A nanobody against a BON domain protein from Thalassoglobus

The surface that the nanobody covered on this Thalassoglobus BON domain protein consisted of the face of a helix, the exposed edge of a β-strand and the loop between them. The helix offered nonpolar side chains beside a glutamate, while the loop and strand offered backbone groups for hydrogen bonding. All structures here were predicted, and every verdict on binding was computed from them rather than measured.

Target sequence: MPNAISHETSTSKDLVRRVCRAITELGYPEHSSVKCESDGSTVTLNGKLSSFYLLQIAQAIAMEVPGVRTVVNKIEVCGKSRKSRWY

Starting nanobody: QVQLQESGGGLVQSGGSLRLSCAASRNSSRISPNGWYRQAPGNQRELVASIYGGGLIIYVDSVKGRFTISRDIAENTVYLQMNSLNPEDTAVYYCKGIEQPGITTTLYWGKGTQVTVSS

Computed backbone of the complex, before any changes:
């Protein structure tokens, strides 16, 4: 079941679910950290990704989801994660 | 006012080809045509193909290998070359454009052009 809380019967809740699914279905593991919100036909993306390439992909996919008219991309591109690989 | 202008639709026999074009009007130069959707009667509008800066191209599975999207940056125009058409490709084809000031991207739609594929 989708876990969007703010609008249980709203098309915004269904839109958020579809956008997030579309982004994660491409198979890039980092995209699972992308958070989606919507207000009408405007979708806002948040999160942190390691590259602009991944950010551009997430934005492009969100724009292809039916019902989306506007995407506000607040995803941050963080530096390399080489230190985290030492664990 | 019309911001995106499609052309190239029409009637074609099965197995034939068509080339669609879409240009942004001169007073809408901030809008970049970048893709095509289609809608058959009784269905929802579906993605056909989109092209983005950086080389990202997306096709719906049913057109892969038959359709080719391309863009002429100087003319601010997007094209869809449609080969090996079959009757299931019959639909109104809509141009999609994007405007991206800062972190916000907004989609715009053309009026549509009819493509009819007869058997």
């Amino acid at each position: 079941m989708p876990n969007a809380i703010s609008h249980e019967t709203s098309t915004s809740k269904d839109l958020v679910r579809r956008v997030c699914r579309a982004i994660t279905e491409l198979g890039y593991p980092e995209h699972s950290s992308v958070k989606c919100e919507s207000d009408g036909s405007t979708v806002t993306l948040n999160g942190k990704l390691s590259s602009f390439y991944l950010l551009q992909i997430a934005q492009a996919i969100a724009m292809e989801v039916p019902g989306v008219r506007t995407v506000v991309n607040k995803i941050e591109v963080c530096g390399k994660s080489r230190k985290s690989r030492w664990y | 006012q019309v911001q995106l202008q499609e052309s190239g639709g029409g009637l074609v026999q099965s197995g034939g080809s068509l080339r669609l074009s879409c240009a942004a009007s001169r007073n809408s130069s901030r809008i970049s045509p970048n893709g095509w959707y289609r809608q058959a009667p009784g269905n929802q509008r579906e993605l056909v193909a989109s092209i983005y800066g950086g080389g990202l191209i997306i096709y719906v599975d049913s057109v892969k290998g038959r359709f080719t999207i391309s863009r002429d940056i100087a003319e601010n125009t997007v094209y869809l070359q449609m080969n090996s058409l079959n009757p299931e490709d019959t639909a109104v084809y809509y141009c999609k454009g994007i405007e991206q000031p800062g972190i916000t991207t907004t989609l715009y739609w053309g009026k549509g052009t009819q493509v009819t594929v007869s058997s």

Residues are numbered sequentially along each chain, not by an antibody convention. In the starting model, the binder's Tyr37 (framework), Ser50 and Tyr52 (both CDR2) hydrogen-bonded to target Glu64, and its Lys96 (CDR3) formed a salt bridge with the same residue. Further along CDR3, Ile103, Thr105 and Leu107 paired backbone to backbone with target Asn73, Val71 and Arg69, respectively. Each mutation was made in the best binder found up to that point, called the template.

(1) Thr105Pro was predicted to be highly unfavorable for binding. In the template, this CDR3 threonine lay against target Met63 and shared a backbone hydrogen bond with target Val71. Proline has no amide hydrogen and restricts the backbone, so it probably disrupted the strand pairing. The mutant could not be placed reliably on the target and was discarded.

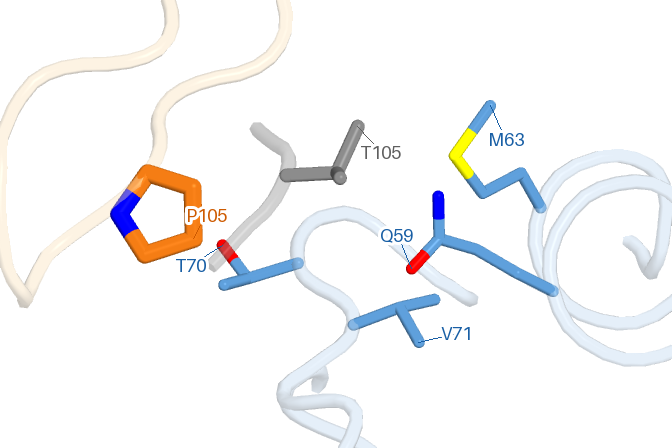
Thr105Pro laid onto the template's pose, with the old side chain in gray, the new one in orange, and target Gln59, Met63, Thr70 and Val71 in blue. Dashes in these pictures mark polar contacts in a single prediction; the text goes by what most predictions agree on, which may be fewer bonds.

(2) The computed effect of Ser50Glu on binding, judged against the template, was a large reduction. The CDR2 serine had hydrogen-bonded to target Glu64, and no dependable model of the complex emerged once it was replaced. A likely reason is that the mutation both removed a donor and brought one negative charge up against another. Serine was retained.

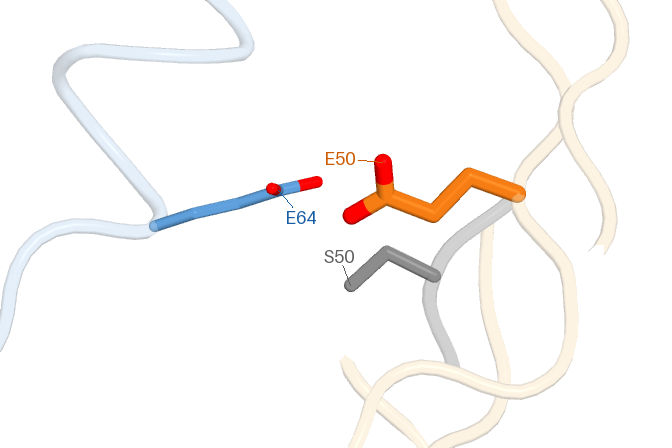
Ser50Glu, shown with target Glu64.

(3) When Tyr52Lys was introduced, predicted binding held about steady. The CDR2 tyrosine had covered target Ala60 and Met63 and hydrogen-bonded to Glu64, whereas lysine formed only a salt bridge with Glu64. Elsewhere, binder Thr106 gained contact with target Arg69 and a hydrogen bond to Thr70. These interactions may have offset the loss of the ring, but with no net gain the template kept tyrosine.

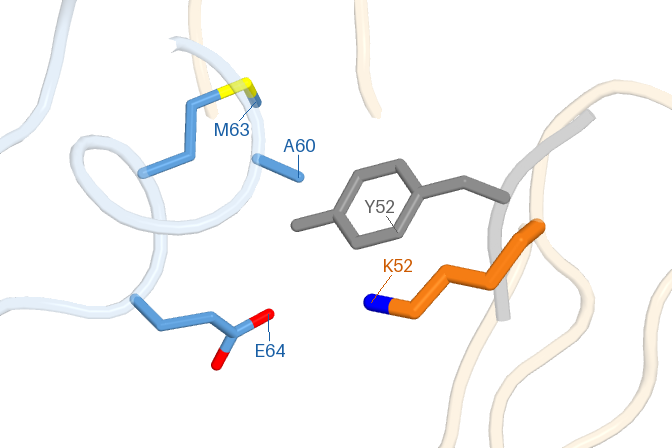
Tyr52Lys beside target Ala60, Met63 and Glu64.

(4) Gln100Tyr lowered the binder's predicted affinity and was not kept. This CDR3 glutamine had only grazed target Gln59, and the mutant's position on the target was uncertain, so the contacts did not explain the loss. A bulky ring may have suited the loop's conformation less well than a flexible amide.

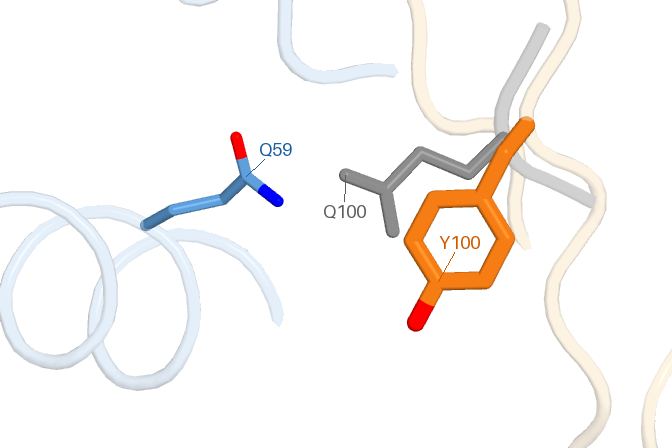
Gln100Tyr, shown with target Gln59.

(5) The Thr105Gln mutant was classed by prediction as affinity-reducing and was set aside. Threonine's contacts with target Met63 and Val71 gave way to a poorly defined complex. Glutamine, unlike proline, retains its backbone amide hydrogen, which suggested that the side chain mattered too. Threonine is compact and β-branched, a shape that favors an extended strand.

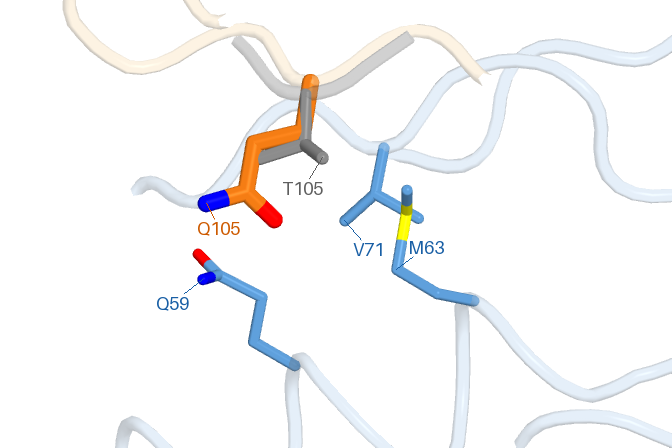
Thr105Gln with target Gln59, Met63 and Val71.

(6) Tyr52Leu left the modelled hold on the target looser than the template's, and tyrosine stayed. No reliable arrangement showed whether leucine could take over the ring's contacts with target Ala60 and Met63, but its side chain could not have hydrogen-bonded to Glu64. Since lysine had been tolerated, a polar group able to reach that carboxylate seemed more important than nonpolar bulk alone.

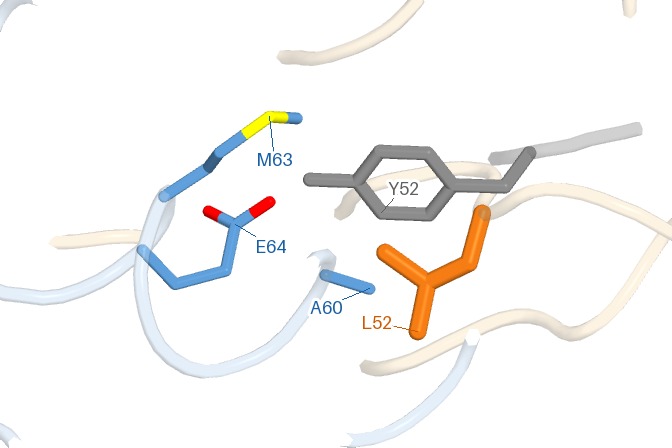
Tyr52Leu superimposed on the template's pose, with target Ala60, Met63 and Glu64.

(7) Leu107Ile was predicted to be roughly neutral for binding. Like leucine, isoleucine at this CDR3 position rested on target Met63 and paired with the backbone of Arg69. It also packed against Arg69, and binder Thr104 came to touch target Val72. The isomers apparently served about equally well despite the added contact, and the template was unchanged.

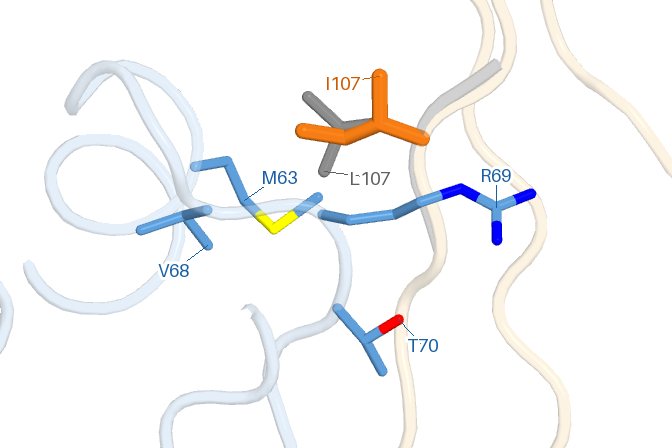
Leu107Ile among target Met63, Val68, Arg69 and Thr70.

(8) Judged against the template, the effect of Ile103Gln was a reduction in computed binding. This CDR3 isoleucine had lain across target Val72 and Lys74 while its backbone bonded to Asn73. The mutant gave no trustworthy complex and was dropped. A polar amide was probably a poorer partner for the valine and for the hydrocarbon stem of the lysine.

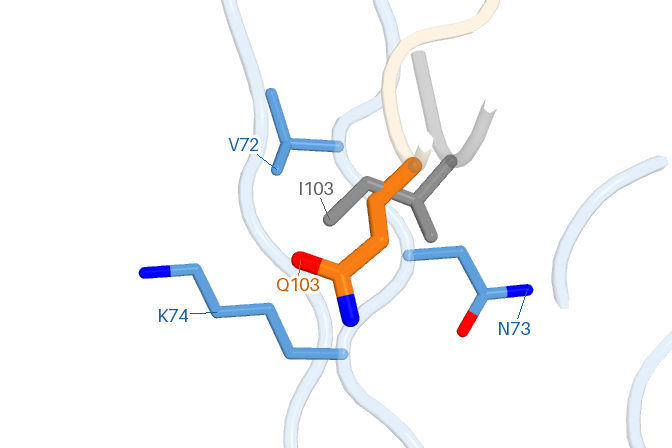
Ile103Gln alongside target Val72, Asn73 and Lys74.

(9) With Tyr52Gly introduced, the prediction was for looser binding, and the mutation was not carried forward. Glycine removed both the ring that had met target Ala60 and Met63 and the hydroxyl that had bonded to Glu64, and the binding mode became uncertain. As with leucine, the loss was consistent with a need for a side chain that engages the glutamate.

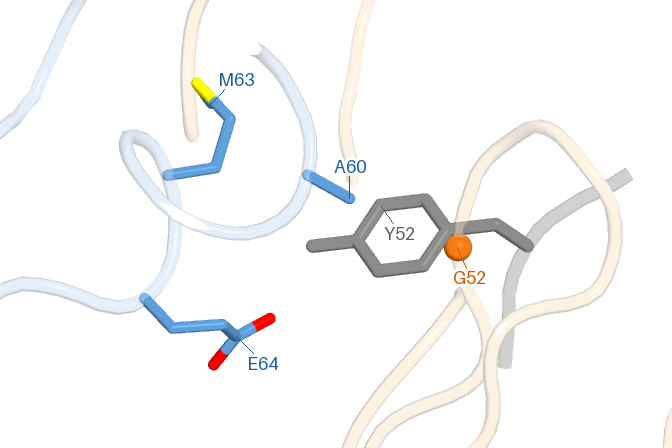
Tyr52Gly, shown with target Ala60, Met63 and Glu64.

(10) Ser50Gly lowered the expected affinity of the binder. It deleted the hydroxyl that had bonded to target Glu64 and left no well-defined complex. Because glycine adds neither charge nor bulk, the serine's hydrogen bond appeared useful in itself, although greater backbone flexibility may also have contributed. The penalty was smaller than with glutamate, and serine again remained.

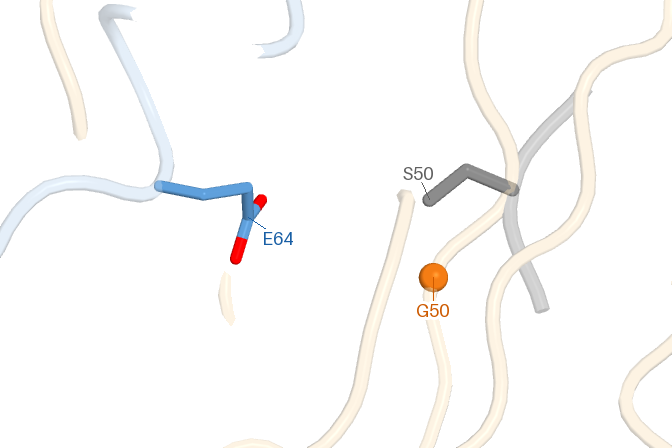
Ser50Gly with target Glu64.

(11) The Leu107Asn mutant was classed by prediction as strongly affinity-enhancing and became the template. Asparagine preserved leucine's contact with target Met63 and its backbone pairing with Arg69, while the new side chain hydrogen-bonded to the backbone of target Met63 and Val68. Its own backbone also bonded to the Arg69 side chain. The gain plausibly came from satisfying backbone groups where the helix gives way to the loop, which neither leucine nor isoleucine could do. Binder Thr106 also picked up contacts with target Arg69 and Thr70, though these had appeared in Tyr52Lys without net benefit.

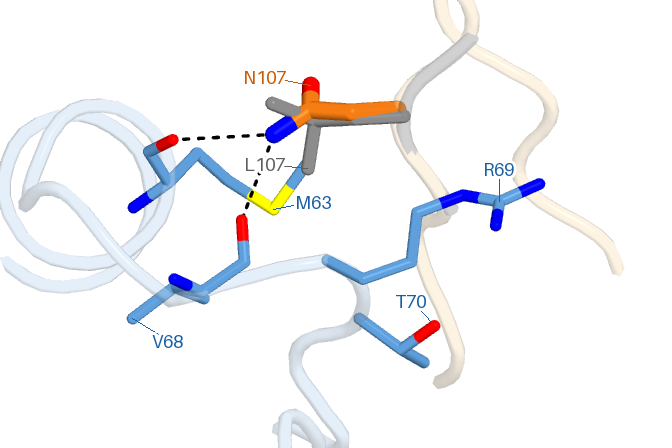
Leu107Asn among target Met63, Val68, Arg69 and Thr70.

(12) Lys96Tyr was predicted to be very unfavorable for binding relative to the new template, and it was rejected. The lysine at the base of CDR3 had formed a salt bridge with target Glu64, whereas the mutant could not be positioned with any certainty. Tyrosine probably left the carboxylate without a countercharge, and its ring may have crowded the neighboring hydrogen-bond donors.

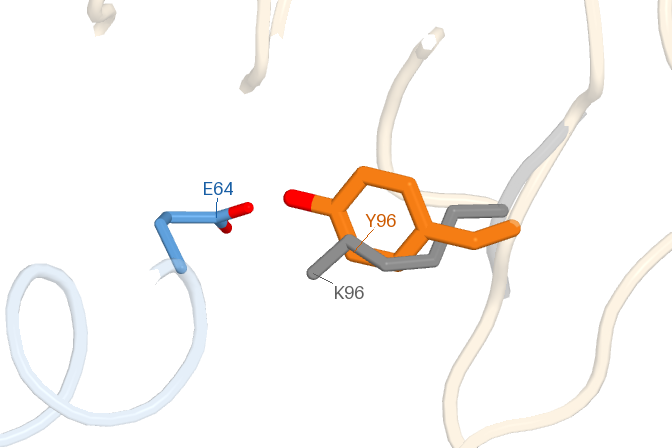
Lys96Tyr laid onto the template's pose, with target Glu64.

(13) The computed effect of Gly54Phe on binding, compared with the template, was an improvement. The CDR2 glycine had made no consistent contact, but phenylalanine settled against Tyr53, Gln56, Ile57 and Ala60 on the target helix. Binder Leu56 lost its contact with target Ile57, a cost apparently outweighed by the helical surface buried under the ring. Phe54 joined Asn107 in the template.

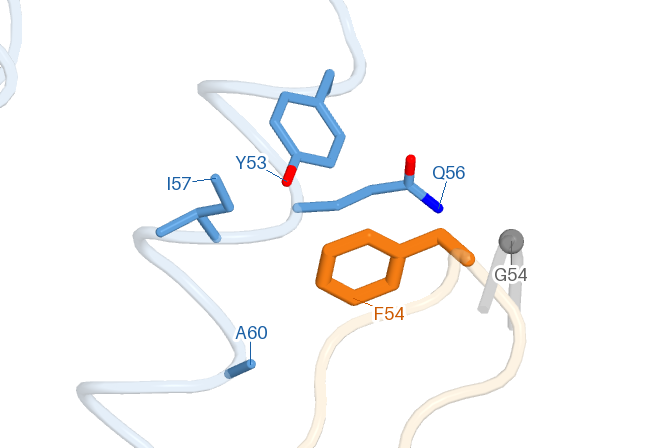
Gly54Phe with target Tyr53, Gln56, Ile57 and Ala60.

(14) On introduction of Ser32Asn, modelled binding stayed about the same. Neither serine nor asparagine at this CDR1 position made a persistent contact with the target. An exchange of small polar residues outside the interface presumably had little to act on, and serine was kept.

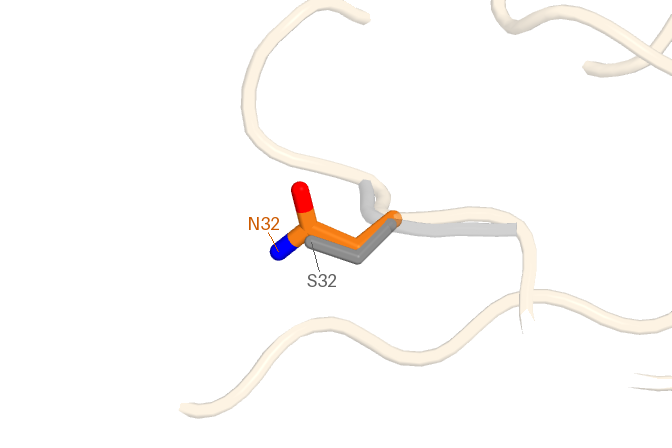
Ser32Asn, with no target residue near enough to be drawn.

(15) Ile98Leu kept predicted affinity essentially unchanged and was not adopted. Both side chains at this CDR3 position merely brushed target Met63. Moving the branch point preserved size and nonpolar character, which was probably all that so marginal a contact could register.

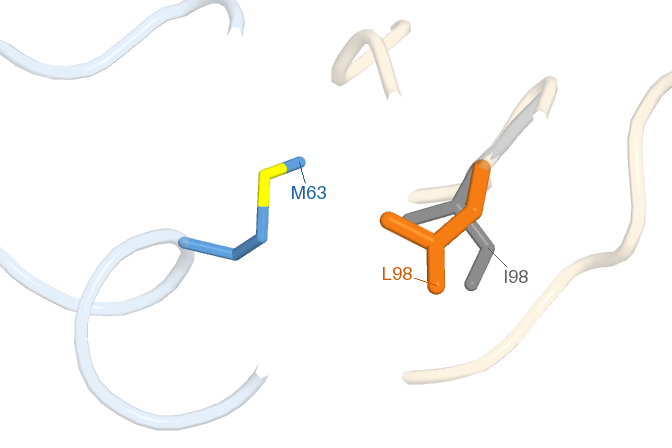
Ile98Leu, shown with target Met63.

(16) Pro101Arg left the predicted hold on the target tighter, and it was carried into the template. Neither residue at this CDR3 position touched the target consistently, so the contacts did not account for the gain. Release of proline's backbone constraint or the added positive charge might have helped, but both remained conjecture.

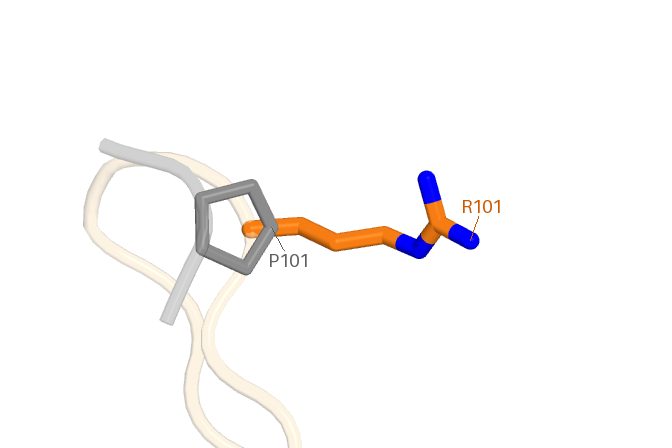
Pro101Arg, with no target residue close enough to appear.

(17) Leu56Tyr was computed to be about neutral for binding. In the template, this CDR2 leucine made only glancing contact with target Ala60, whereas tyrosine spread over Ile57, Ala60 and Ile61. At the same time, binder Tyr52 lost its hydrogen bond to the backbone of target Ala60 and its packing against Glu64. The gain at one position seemed to be paid for at the other, and leucine stayed.

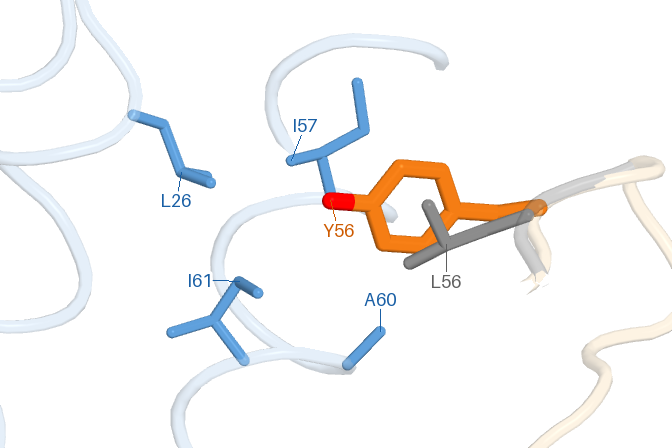
Leu56Tyr with target Leu26, Ile57, Ala60 and Ile61.

(18) The effect of Asn107Trp, judged against the template, was a large reduction in predicted binding. Tryptophan retained the packing against target Met63 and Arg69 and the hydrogen bonds to Val68 and Arg69, but lacked asparagine's bond to the Met63 backbone. Binder Leu47 and Tyr52 also ceased to pack against target Glu64, and Tyr52 lost its bond to the Ala60 backbone. The large indole may therefore have shifted the binder enough to disturb its fit along the helix. Asparagine was retained.

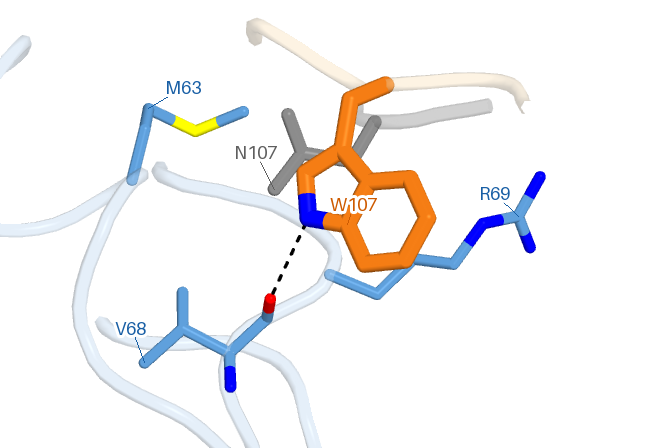
Asn107Trp beside target Met63, Val68 and Arg69.

The best design overall combined Gly54Phe, Pro101Arg and Leu107Asn. It was predicted to bind far better than the starting nanobody, and its interface was modelled with confidence.

Final sequence: QVQLQESGGGLVQSGGSLRLSCAASRNSSRISPNGWYRQAPGNQRELVASIYGFGLIIYVDSVKGRFTISRDIAENTVYLQMNSLNPEDTAVYYCKGIEQRGITTTNYWGKGTQVTVSS

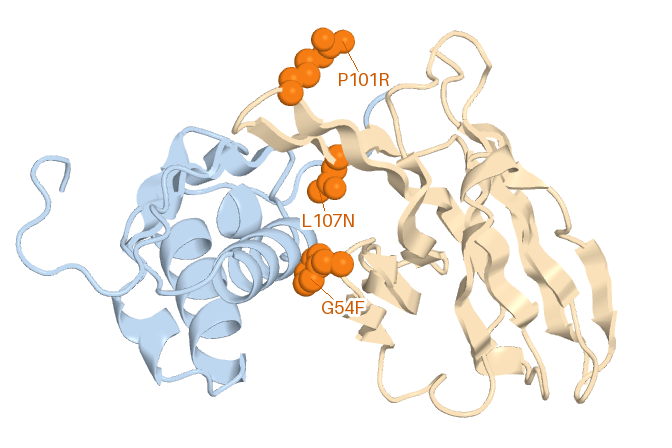
The whole final complex, with the target in pale blue, the binder in pale orange and the side chains that differ from the start as orange spheres.

On this target, the predictions favored a binder that surrounded Glu64 with hydrogen-bond donors and a positive charge, supplied here by Tyr37, Ser50, Tyr52 and Lys96. Binder position 52 accepted tyrosine or lysine, both able to reach the carboxylate, while position 37 was never varied. Along the target's strand edge, the predictions favored an extended CDR3 with nonpolar Ile103 and compact, β-branched Thr105. Binder position 107 did best with a small amide that could bond to the backbone of target Met63 and Val68, and position 54 gained from an aromatic ring laid on the helix. Arginine was preferred to proline at 101, for no reason evident in the contacts.

The changes to avoid, by the same predictions, were an acidic side chain facing target Glu64, the loss of its polar partners at binder positions 50, 52 or 96, proline in the paired strand, glutamine at 103 or 105, and a bulky aromatic residue at 100 or 107. Added packing, as at binder position 56, brought no predicted advantage when existing contacts were lost along with it.